# An antibody Fv against a Rhodospirillales protein phosphatase

Target sequence: MALPQDPASLNAAAAWQPDLILTLMTVDEIAAKGVTNAVTDVAKLVTDWRHAPIIDYGVPGPAFEAAWPALSTDLHQLIDDGKRVLIHCHGGIGRSGLISARLLVDRGLSPAAAVAAVRSVRPGAIETAEQEHSLTAYAAQK

Starting Fv, its heavy (H:) and light (L:) chains each numbered sequentially: VH: EVQLVQSGAEVKKPGASVKVSCKASGYTFTNRNMHWVRQAPGQGLEWMGRILPVFGDTNYAQKFQGRVTMTRDTSISTAYMELSRLRSDDTAVYYCARGYLDYWGQGTLVTVSS VL: QSVLTQPPSVSEAPRQRVTISCSGSSSNIGIRRVHWYQQLPGKAPKLLIYYNNGRPAGVSDRFSGSKSGTSASLAISGLQSEDEADYYCAAWDSSEYVLVFGGGTKLTVL

Modelled complex:
């Protein structure tokens, strides 16, 4: 999902009633784009806000991968319990699409099937070849 | 394992301030929000506010607005709660708790007496 | 003060079943998930039930949670003496952006 930056989009996110919000934007990106207040307004929608930064147009780095086992366990538990997880970056296409596809791979889809599933609901999701390759590498570790 | 370790018990006089610390370990401190909750003797749990450690952004319960300040030092994974102009009815155990309060500190007794 | 309403106390015999109610409003329990905490005497609260009905690792399946409308319920079956504690419900309030607690319920096992 794209970062809500106006009252209408923030109200739409609130109306969806997320149980957990995962922010994928780095602190440097948030500062450079001048959207700190938009991110903190989104974080106020829930008690369970998580930060797992990925560089814009990038792939998960070592810090992300170190946190991922605990984070992914929690995300899958919430999904199994029928709870709502809102995953956002800035544009809502690249990094959000990649992490959504990663969750589908965890749940048994091939990388190609996971990319297709995410793109079927968000055209253009997973913006770079590096992001697609990172998903294939992730699946191979399984 | 996740641990939240708080500073020790404090005795204060009315009008003073107290600053309680909460050191986090077992997870990346800036990845989760932190809440402060207090409990007066024989009473229930009362939410004071929360901080987002990555930004230092806070929101406080209206009752404490103007008296409470929540801060953090990300270099030592530590959150702080400072309560000023203390009164006798501020005597309580003060807790830090992470996220949706899945992990709690051990509590810090603050006694306010003349 | 708490904004969620719980009975101040409940009691029941060993091996029996008890429920603890938690009443809120449309701005909290009505649209948000409910968590339950157990507080043993002299101890910090501990997460017991999360997101209405989830159990953390190490929590017995004798504990269960549910939610309907603006109310939630904690059920404890097969009561044991070690279940004697205070129990608190909590939910996020979306109108004021605060976490709200119930007043707590003291469970006695007779």
């Amino acid at each position: 999902m794209a970062l809500p930056q106006d009252p209408a989009s923030l109200n739409a996110a609130a109306a969806w009633q997320p149980d957990l919000i995962l922010t994928l934007m780095t602190v440097d990106e948030i500062a450079a784009k001048g959207v700190t207040n938009a991110v903190t307004d989104v974080a106020k929608l829930v008690t369970d806000w998580r930060h797992a930064p990925i560089i814009d147009y990038g792939v998960p780095g070592p810090a992300f991968e170190a946190a991922w086992p605990a984070l992914s366990t929690d995300l899958h538990q919430l999904i199994d319990d029928g709870k709502r997880v809102l995953i956002h970056c800035h544009g809502g296409i690249g990094r959000s699409g990649l992490i959504s596809a990663r969750l589908l791979v965890d749940r048994g889809l091939s990388p190609a099937a996971a990319v297709a599933a995410v793109r079927s609901v968000r055209p253009g999701a997973i913006e770079t070849a590096e992001q697609e390759h990172s998903l294939t590498a992730y699946a191979a570790q399984k | 394992e996740v641990q939240l370790v708080q500073s020790g018990a404090e005795v204060k006089k009315p009008g003073a301030s107290v600053k309680v610390s909460c050191k986090a370990s077992g997870y990346t401190f800036t990845n989760r929000n932190m809440h402060w909750v207090r409990q007066a003797p024989g009473q229930g749990l009362e939410w004071m506010g929360r901080i987002l450690p990555v930004f230092g952004d806070t929101n406080y319960a209206q009752k404490f607005q103007g008296r409470v300040t929540m801060t953090r030092d990300t270099s030592i994974s530590t959150a702080y709660m400072e309560l000023s102009r203390l009164r006798s009815d501020d005597t309580a155990v003060y807790y830090c708790a992470r996220g949706y309060l899945d992990y709690w500190g051990q509590g810090t007794l603050v006694t306010v007496s003349s | 003060q708490s904004v969620l309403t719980q009975p101040p106390s409940v009691s029941e015999a060993p091996r029996q079943r008890v429920t603890i109610s938690c009443s809120g409003s449309s701005s909290n329990i009505g649209i948000r998930r409910v968590h339950w905490y157990q507080q043993l005497p002299g101890k910090a609260p501990k997460l017991l039930i999360y997101y209405n009905n989830g159990r953390p690792a190490g929590v017995s399946d004798r504990f269960s949670g549910s939610k309907s409308g603006t109310s939630a319920s904690l059920a404890i079956s097969g009561l044991q003496s070690e279940d004697e504690a205070d129990y608190y419900c909590a939910a996020w309030d979306s109108s004021e952006y605060v976490l709200v607690f119930g007043g707590g319920t003291k469970l006695t096992v007779l």

All structures and outcomes here come from computation, not from measurements of binding.

## The heavy-chain loops and neighbouring light-chain sites

Q: In the starting design, H:Asn31 hydrogen-bonds to target His51, H:Arg32 pairs with Asp48 but lies against Arg50, and H:Asn33 bonds to the Thr47 backbone. What is the expected outcome of H:Asn31→Thr/H:Arg32→Tyr/H:Asn33→Pro?

A: Probably improved binding, and this becomes the parent. H:Thr31 keeps the His51 bonds, H:Tyr32 hydrogen-bonds to target Arg50, and H:Pro33 rests on Trp49. Relieving the repulsion between arginines may outweigh the lost salt bridge, though no mutation is tested alone.

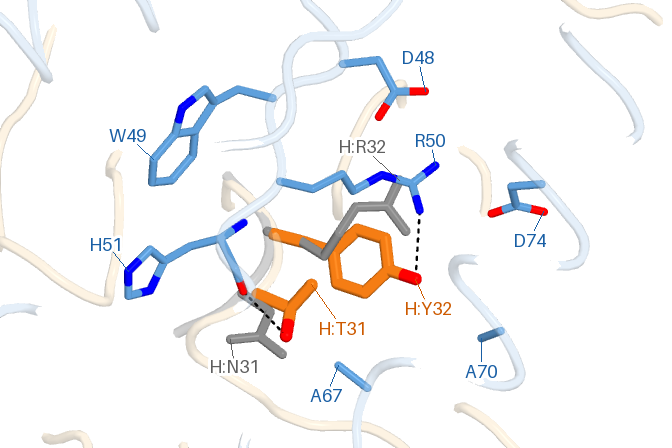
H:Asn31→Thr/H:Arg32→Tyr near target Asp48, Arg50 and His51, with old side chains gray, new ones orange and target residues blue. In every panel, a dashed line is a polar contact in that particular model; only those that persist from model to model count as bonds in the text.

Q: H:Pro33 contacts target Trp49, while L:Arg33 forms a salt bridge with Asp19. Would H:Pro33→Asp/L:Arg33→Tyr be a step backward?

A: Yes, predicted binding worsens sharply, and no reliable bound structure emerges. Plausibly, aspartate is costly to bury against tryptophan, and tyrosine cannot replace the charge pair.

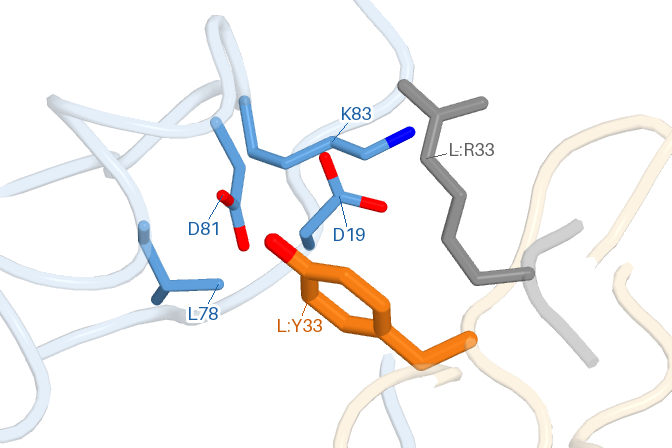
L:Arg33→Tyr beside target Asp19 and Lys83.

Q: H:Leu52 lies on target Trp49, H:Gly99 grazes Thr47, and framework residue L:Tyr50 hydrogen-bonds to Gln77. How would H:Leu52→Phe/H:Gly99→Glu/L:Tyr50→Asp change engagement with the target?

A: It greatly weakens predicted engagement. The model cannot place the antibody with confidence, so crowding from the two larger side chains is only a guess.

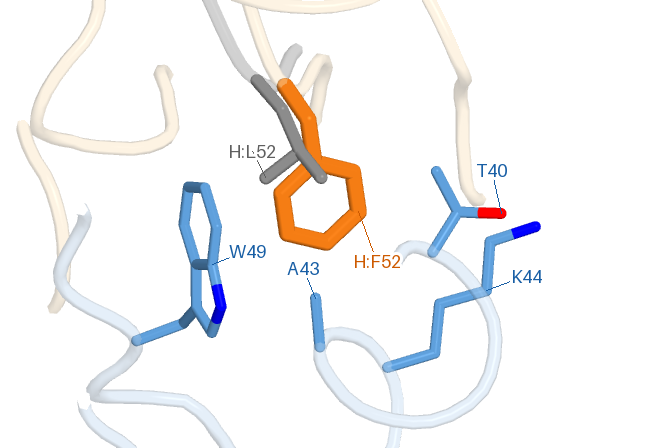
H:Leu52→Phe near target Ala43 and Trp49.

Q: H:Pro33 sits on target Trp49, while L:Ile31 and L:Asn53 only brush Gln17 and Lys83, respectively. Gain, loss or no change from H:Pro33→Phe/L:Ile31→Leu/L:Asn53→Glu?

A: Essentially no predicted change, so the parent stays. H:Phe33 reaches target Ala43 as well as Trp49, L:Glu53 pairs with Lys83, and L:Leu31 remains peripheral. H:Thr31 loses a bond to His51, so gains and losses may cancel.

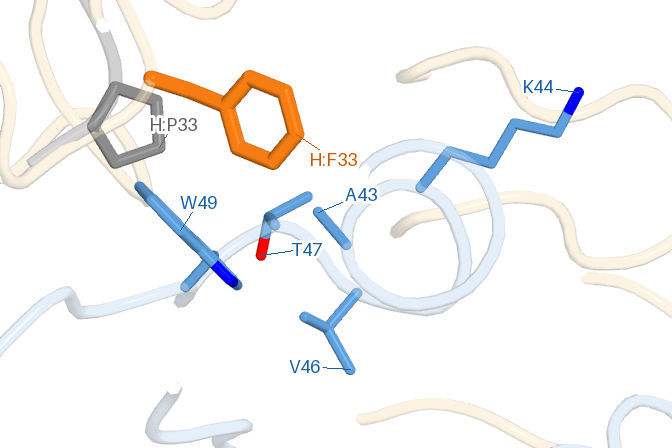
H:Pro33→Phe near target Ala43 and Trp49.

Q: H:Leu52 touches target Trp49, and H:Tyr100 covers Thr47 and Asp48. How does H:Leu52→Asn/H:Tyr100→Arg fare against the parent?

A: It fares worse in the prediction. H:Arg100 makes salt bridges with target Asp48 and Asp74 but approaches the positive Arg50. H:Asn52 still meets Trp49, while H:Phe55 slips off Trp49 and Val39. Repulsion and a less hydrophobic patch may cost more than the bridges return.

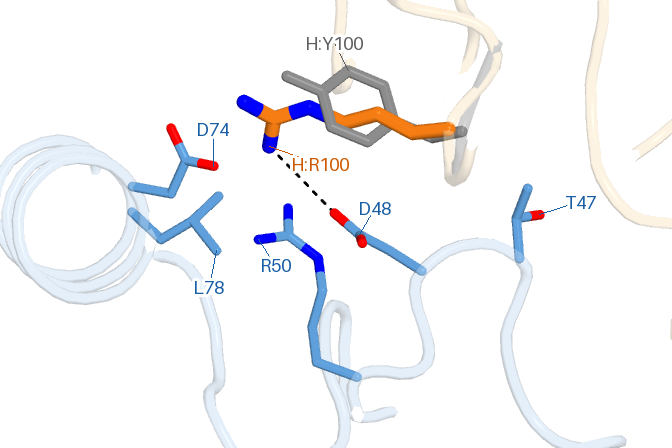
H:Tyr100→Arg among target Asp48, Arg50 and Asp74.

Q: H:Phe55 nestles against target Ile30, Val39 and Trp49, and H:Gly99 skims Thr47. What is the expected outcome of H:Phe55→Ser/H:Gly99→Ser?

A: Probably much diminished binding, with no trustworthy model of the complex. Serine may be too small and polar for the hydrophobic patch, or position 99 may lack room for a side chain.

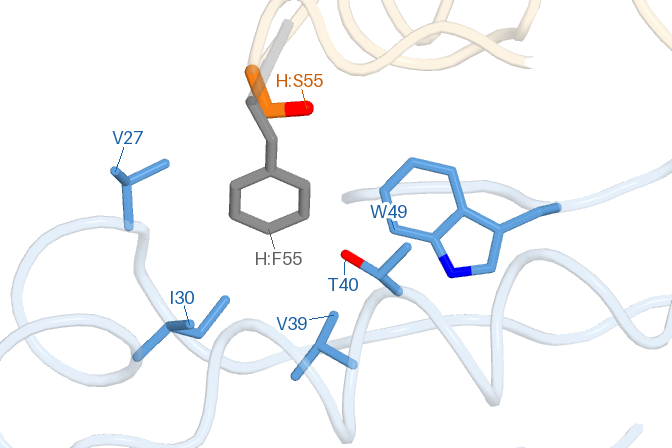
H:Phe55→Ser facing target Ile30, Val39 and Trp49.

Q: H:Tyr32 lies against target Arg50 and hydrogen-bonds to it, while H:Gly99 is just within reach of Thr47. Would H:Tyr32→Val/H:Gly99→Ala be a step backward?

A: Yes, predicted binding falls steeply. H:Val32 hardly reaches target Arg50, H:Ala99 adds no real contact, and H:Thr31 and H:Val54 lose contacts around Arg50 and His51. The missing ring may loosen this edge of the interface, although the glycine is again a suspect.

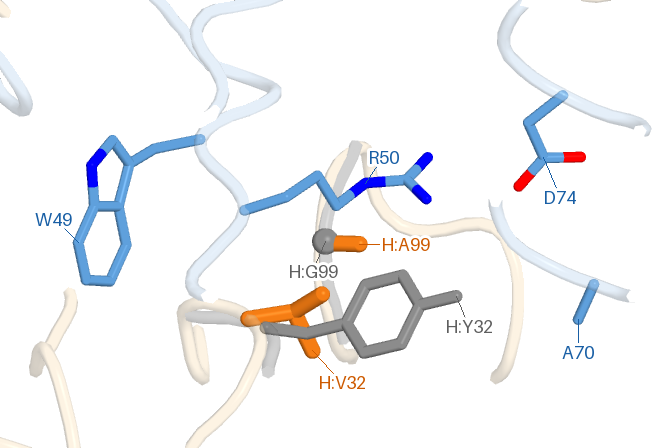
H:Tyr32→Val/H:Gly99→Ala near target Trp49 and Arg50.

Q: H:Leu52 rests on target Trp49, and L:Tyr50 bonds to Gln77. How would H:Leu52→Val/L:Tyr50→Phe change engagement?

A: It weakens modelled engagement severely. Both new residues still touch the same partners, though the Gln77 hydrogen bond disappears with the hydroxyl. The contacts do not explain so large a drop.

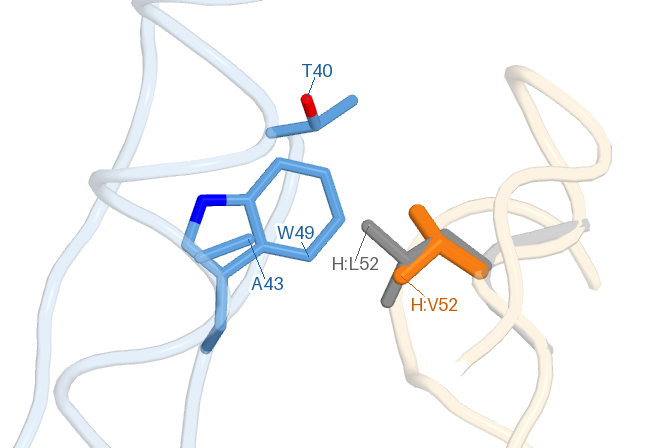
H:Leu52→Val near target Ala43 and Trp49.

Q: H:Phe55 contacts target Ile30, Val39 and Trp49, and L:Arg32 bonds to the Leu45 backbone. Gain, loss or no change from H:Phe55→Leu/L:Arg32→Lys?

A: A predicted gain, and both mutations are carried forward. H:Leu55 touches the patch only lightly, L:Lys32 keeps the Leu45 bond, and H:His35 gains one to the target Thr47 backbone. Hydrogen bonds from H:Tyr32 to Arg50 and L:Tyr51 to Asp48 vanish, as does the H:Pro33 contact with Trp49. The antibody may sit more comfortably, but the contacts offer no clear reason.

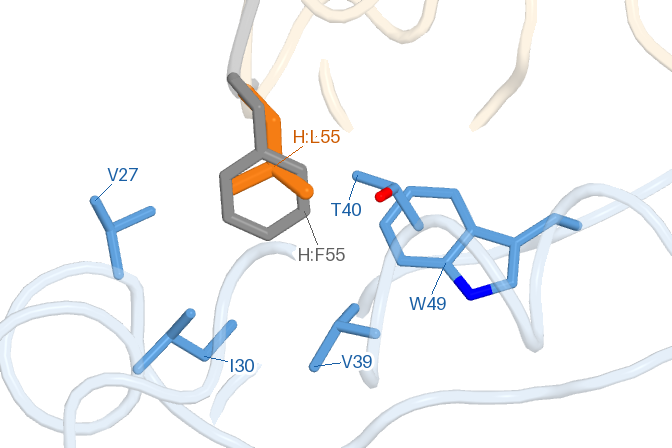
H:Phe55→Leu facing target Ile30, Val39 and Trp49.

Q: H:Val54 lies against target Trp49 and His51, and H:Tyr100 against Asp48. How does H:Val54→Ala/H:Tyr100→Asn compare with the parent?

A: It is predicted to fare better and becomes the new parent. H:Ala54 and H:Asn100 keep those contacts, while L:Tyr51 loses a bond to the target Asp19 backbone. Smaller side chains may fit this surface more easily, and asparagine avoids the charge that arginine brought near target Arg50.

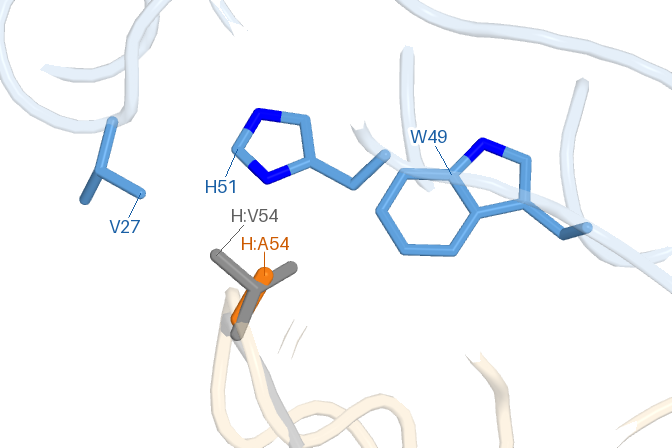
H:Val54→Ala beside target Trp49 and His51.

## The light-chain loops and neighbouring heavy-chain sites

Q: H:Thr30 grazes target His51, L:Tyr51 lies across Asp19, Leu78 and Lys83, and L:Asn53 hydrogen-bonds to Lys83. What is the expected outcome of H:Thr30→Pro/L:Tyr51→Arg/L:Asn53→His?

A: Probably diminished binding. L:Arg51 pairs with target Asp48 and keeps Leu78 but leaves Asp19 and Lys83. L:His53 loses the hydrogen bond, and H:Pro30 stays marginal. A salt bridge seems poor compensation for the ring's broad contact and the lost bond.

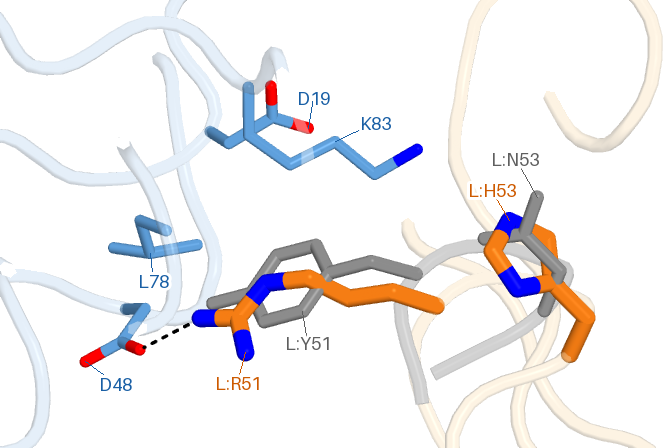
L:Tyr51→Arg/L:Asn53→His among target Asp19, Asp48, Leu78 and Lys83.

Q: L:Tyr50 now only brushes target Gln77 and Asp81, while L:Trp92 bonds to the Lys44 backbone and covers Val46 and Thr47. Would L:Tyr50→Ser/L:Trp92→Gln be a step backward?

A: No, more like standing still in the prediction, and the parent is retained. L:Ser50 makes no lasting contact, and H:Arg50 loses its bonds to the target backbone. L:Gln92 preserves the Lys44 bond and Val46 contact, which may be what matters most at that position.

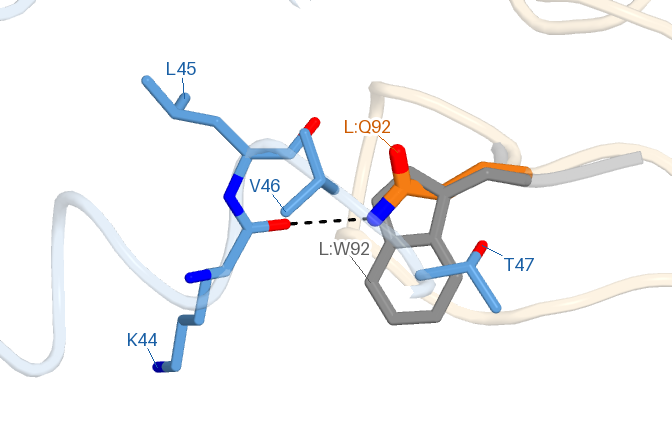
L:Trp92→Gln beside target Lys44, Val46 and Thr47.

Q: H:Asp57 touches target Thr40, and L:Tyr51 spans Asp19, Leu78 and Lys83. How would H:Asp57→Phe/L:Tyr51→Thr change engagement?

A: It weakens predicted engagement. H:Phe57 adds contact with target Lys44, and L:Tyr50 gains hydrogen bonds to Gln77 and Asp81. L:Thr51 holds Asp19 and Lys83 but falls short of Leu78, again suggesting that tyrosine's value lies in spanning all three.

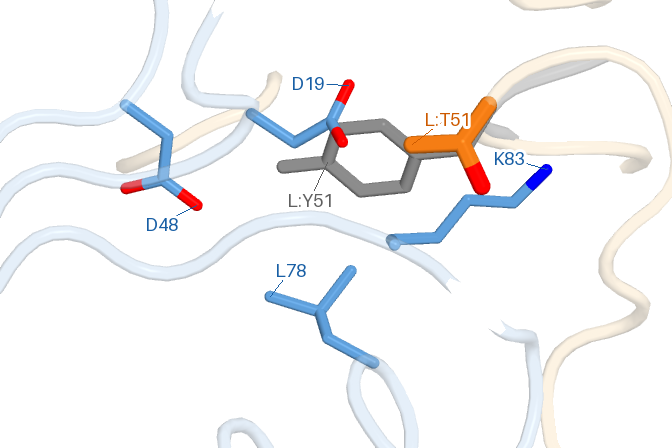
L:Tyr51→Thr near target Asp19, Leu78 and Lys83.

Q: H:Leu101 scarcely meets target Thr47, while L:Arg33 pairs with Asp19 and lies against the like-charged Lys83. Gain, loss or no change from H:Leu101→Phe/L:Arg33→Phe?

A: A large predicted loss. L:Phe33 touches target Asp19 without a salt bridge, H:Phe101 makes no steady contact, and H:His35 loses its Thr47 bond. As with tyrosine at L:33, the missing charge pair is a likely cause, though neither replacement is tested alone.

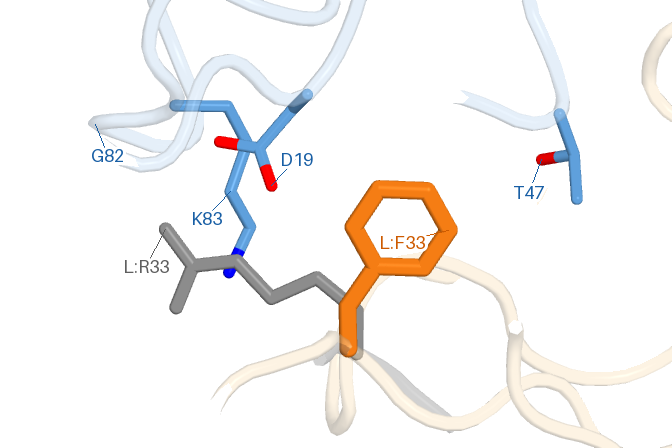
L:Arg33→Phe beside target Asp19 and Lys83.

## The whole interface

The best design combines H:Asn31→Thr/H:Arg32→Tyr/H:Asn33→Pro, H:Phe55→Leu/L:Arg32→Lys and H:Val54→Ala/H:Tyr100→Asn. Its interface is confidently modelled, and its predicted binding is far better than the starting design's.

Final sequence: VH: EVQLVQSGAEVKKPGASVKVSCKASGYTFTTYPMHWVRQAPGQGLEWMGRILPALGDTNYAQKFQGRVTMTRDTSISTAYMELSRLRSDDTAVYYCARGNLDYWGQGTLVTVSS VL: QSVLTQPPSVSEAPRQRVTISCSGSSSNIGIKRVHWYQQLPGKAPKLLIYYNNGRPAGVSDRFSGSKSGTSASLAISGLQSEDEADYYCAAWDSSEYVLVFGGGTKLTVL

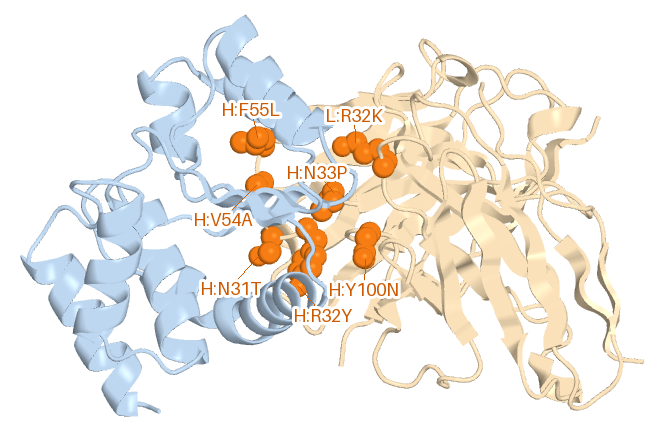
The final complex, with the target pale blue, the binder pale orange and side chains that differ from the start as orange spheres.

Q: What does this target want from a binder?

A: The predictions favor modest hydrophobic side chains around target Trp49 (H:Leu52, H:Ala54, H:Leu55) and neutral residues near Arg50 and Asp48 (H:Thr31, the aromatic H:Tyr32, H:Asn100). Hydrogen bonds to the target backbone run along Ala43 to Thr47, from H:His35, H:Arg50, L:Lys32 and L:Trp92, and reach His51 from H:Thr31. Near target Asp19 and Lys83, they favor a positive charge at L:33 and a broad ring at L:51.

They argue against arginine beside target Arg50, small polar residues in the Trp49 patch, and trading broad contact for a new salt bridge. Every variant replacing H:Leu52, H:Gly99, L:Arg33 or L:Tyr51 is predicted to bind less well, so these are prudent to keep, although each was changed only alongside other mutations.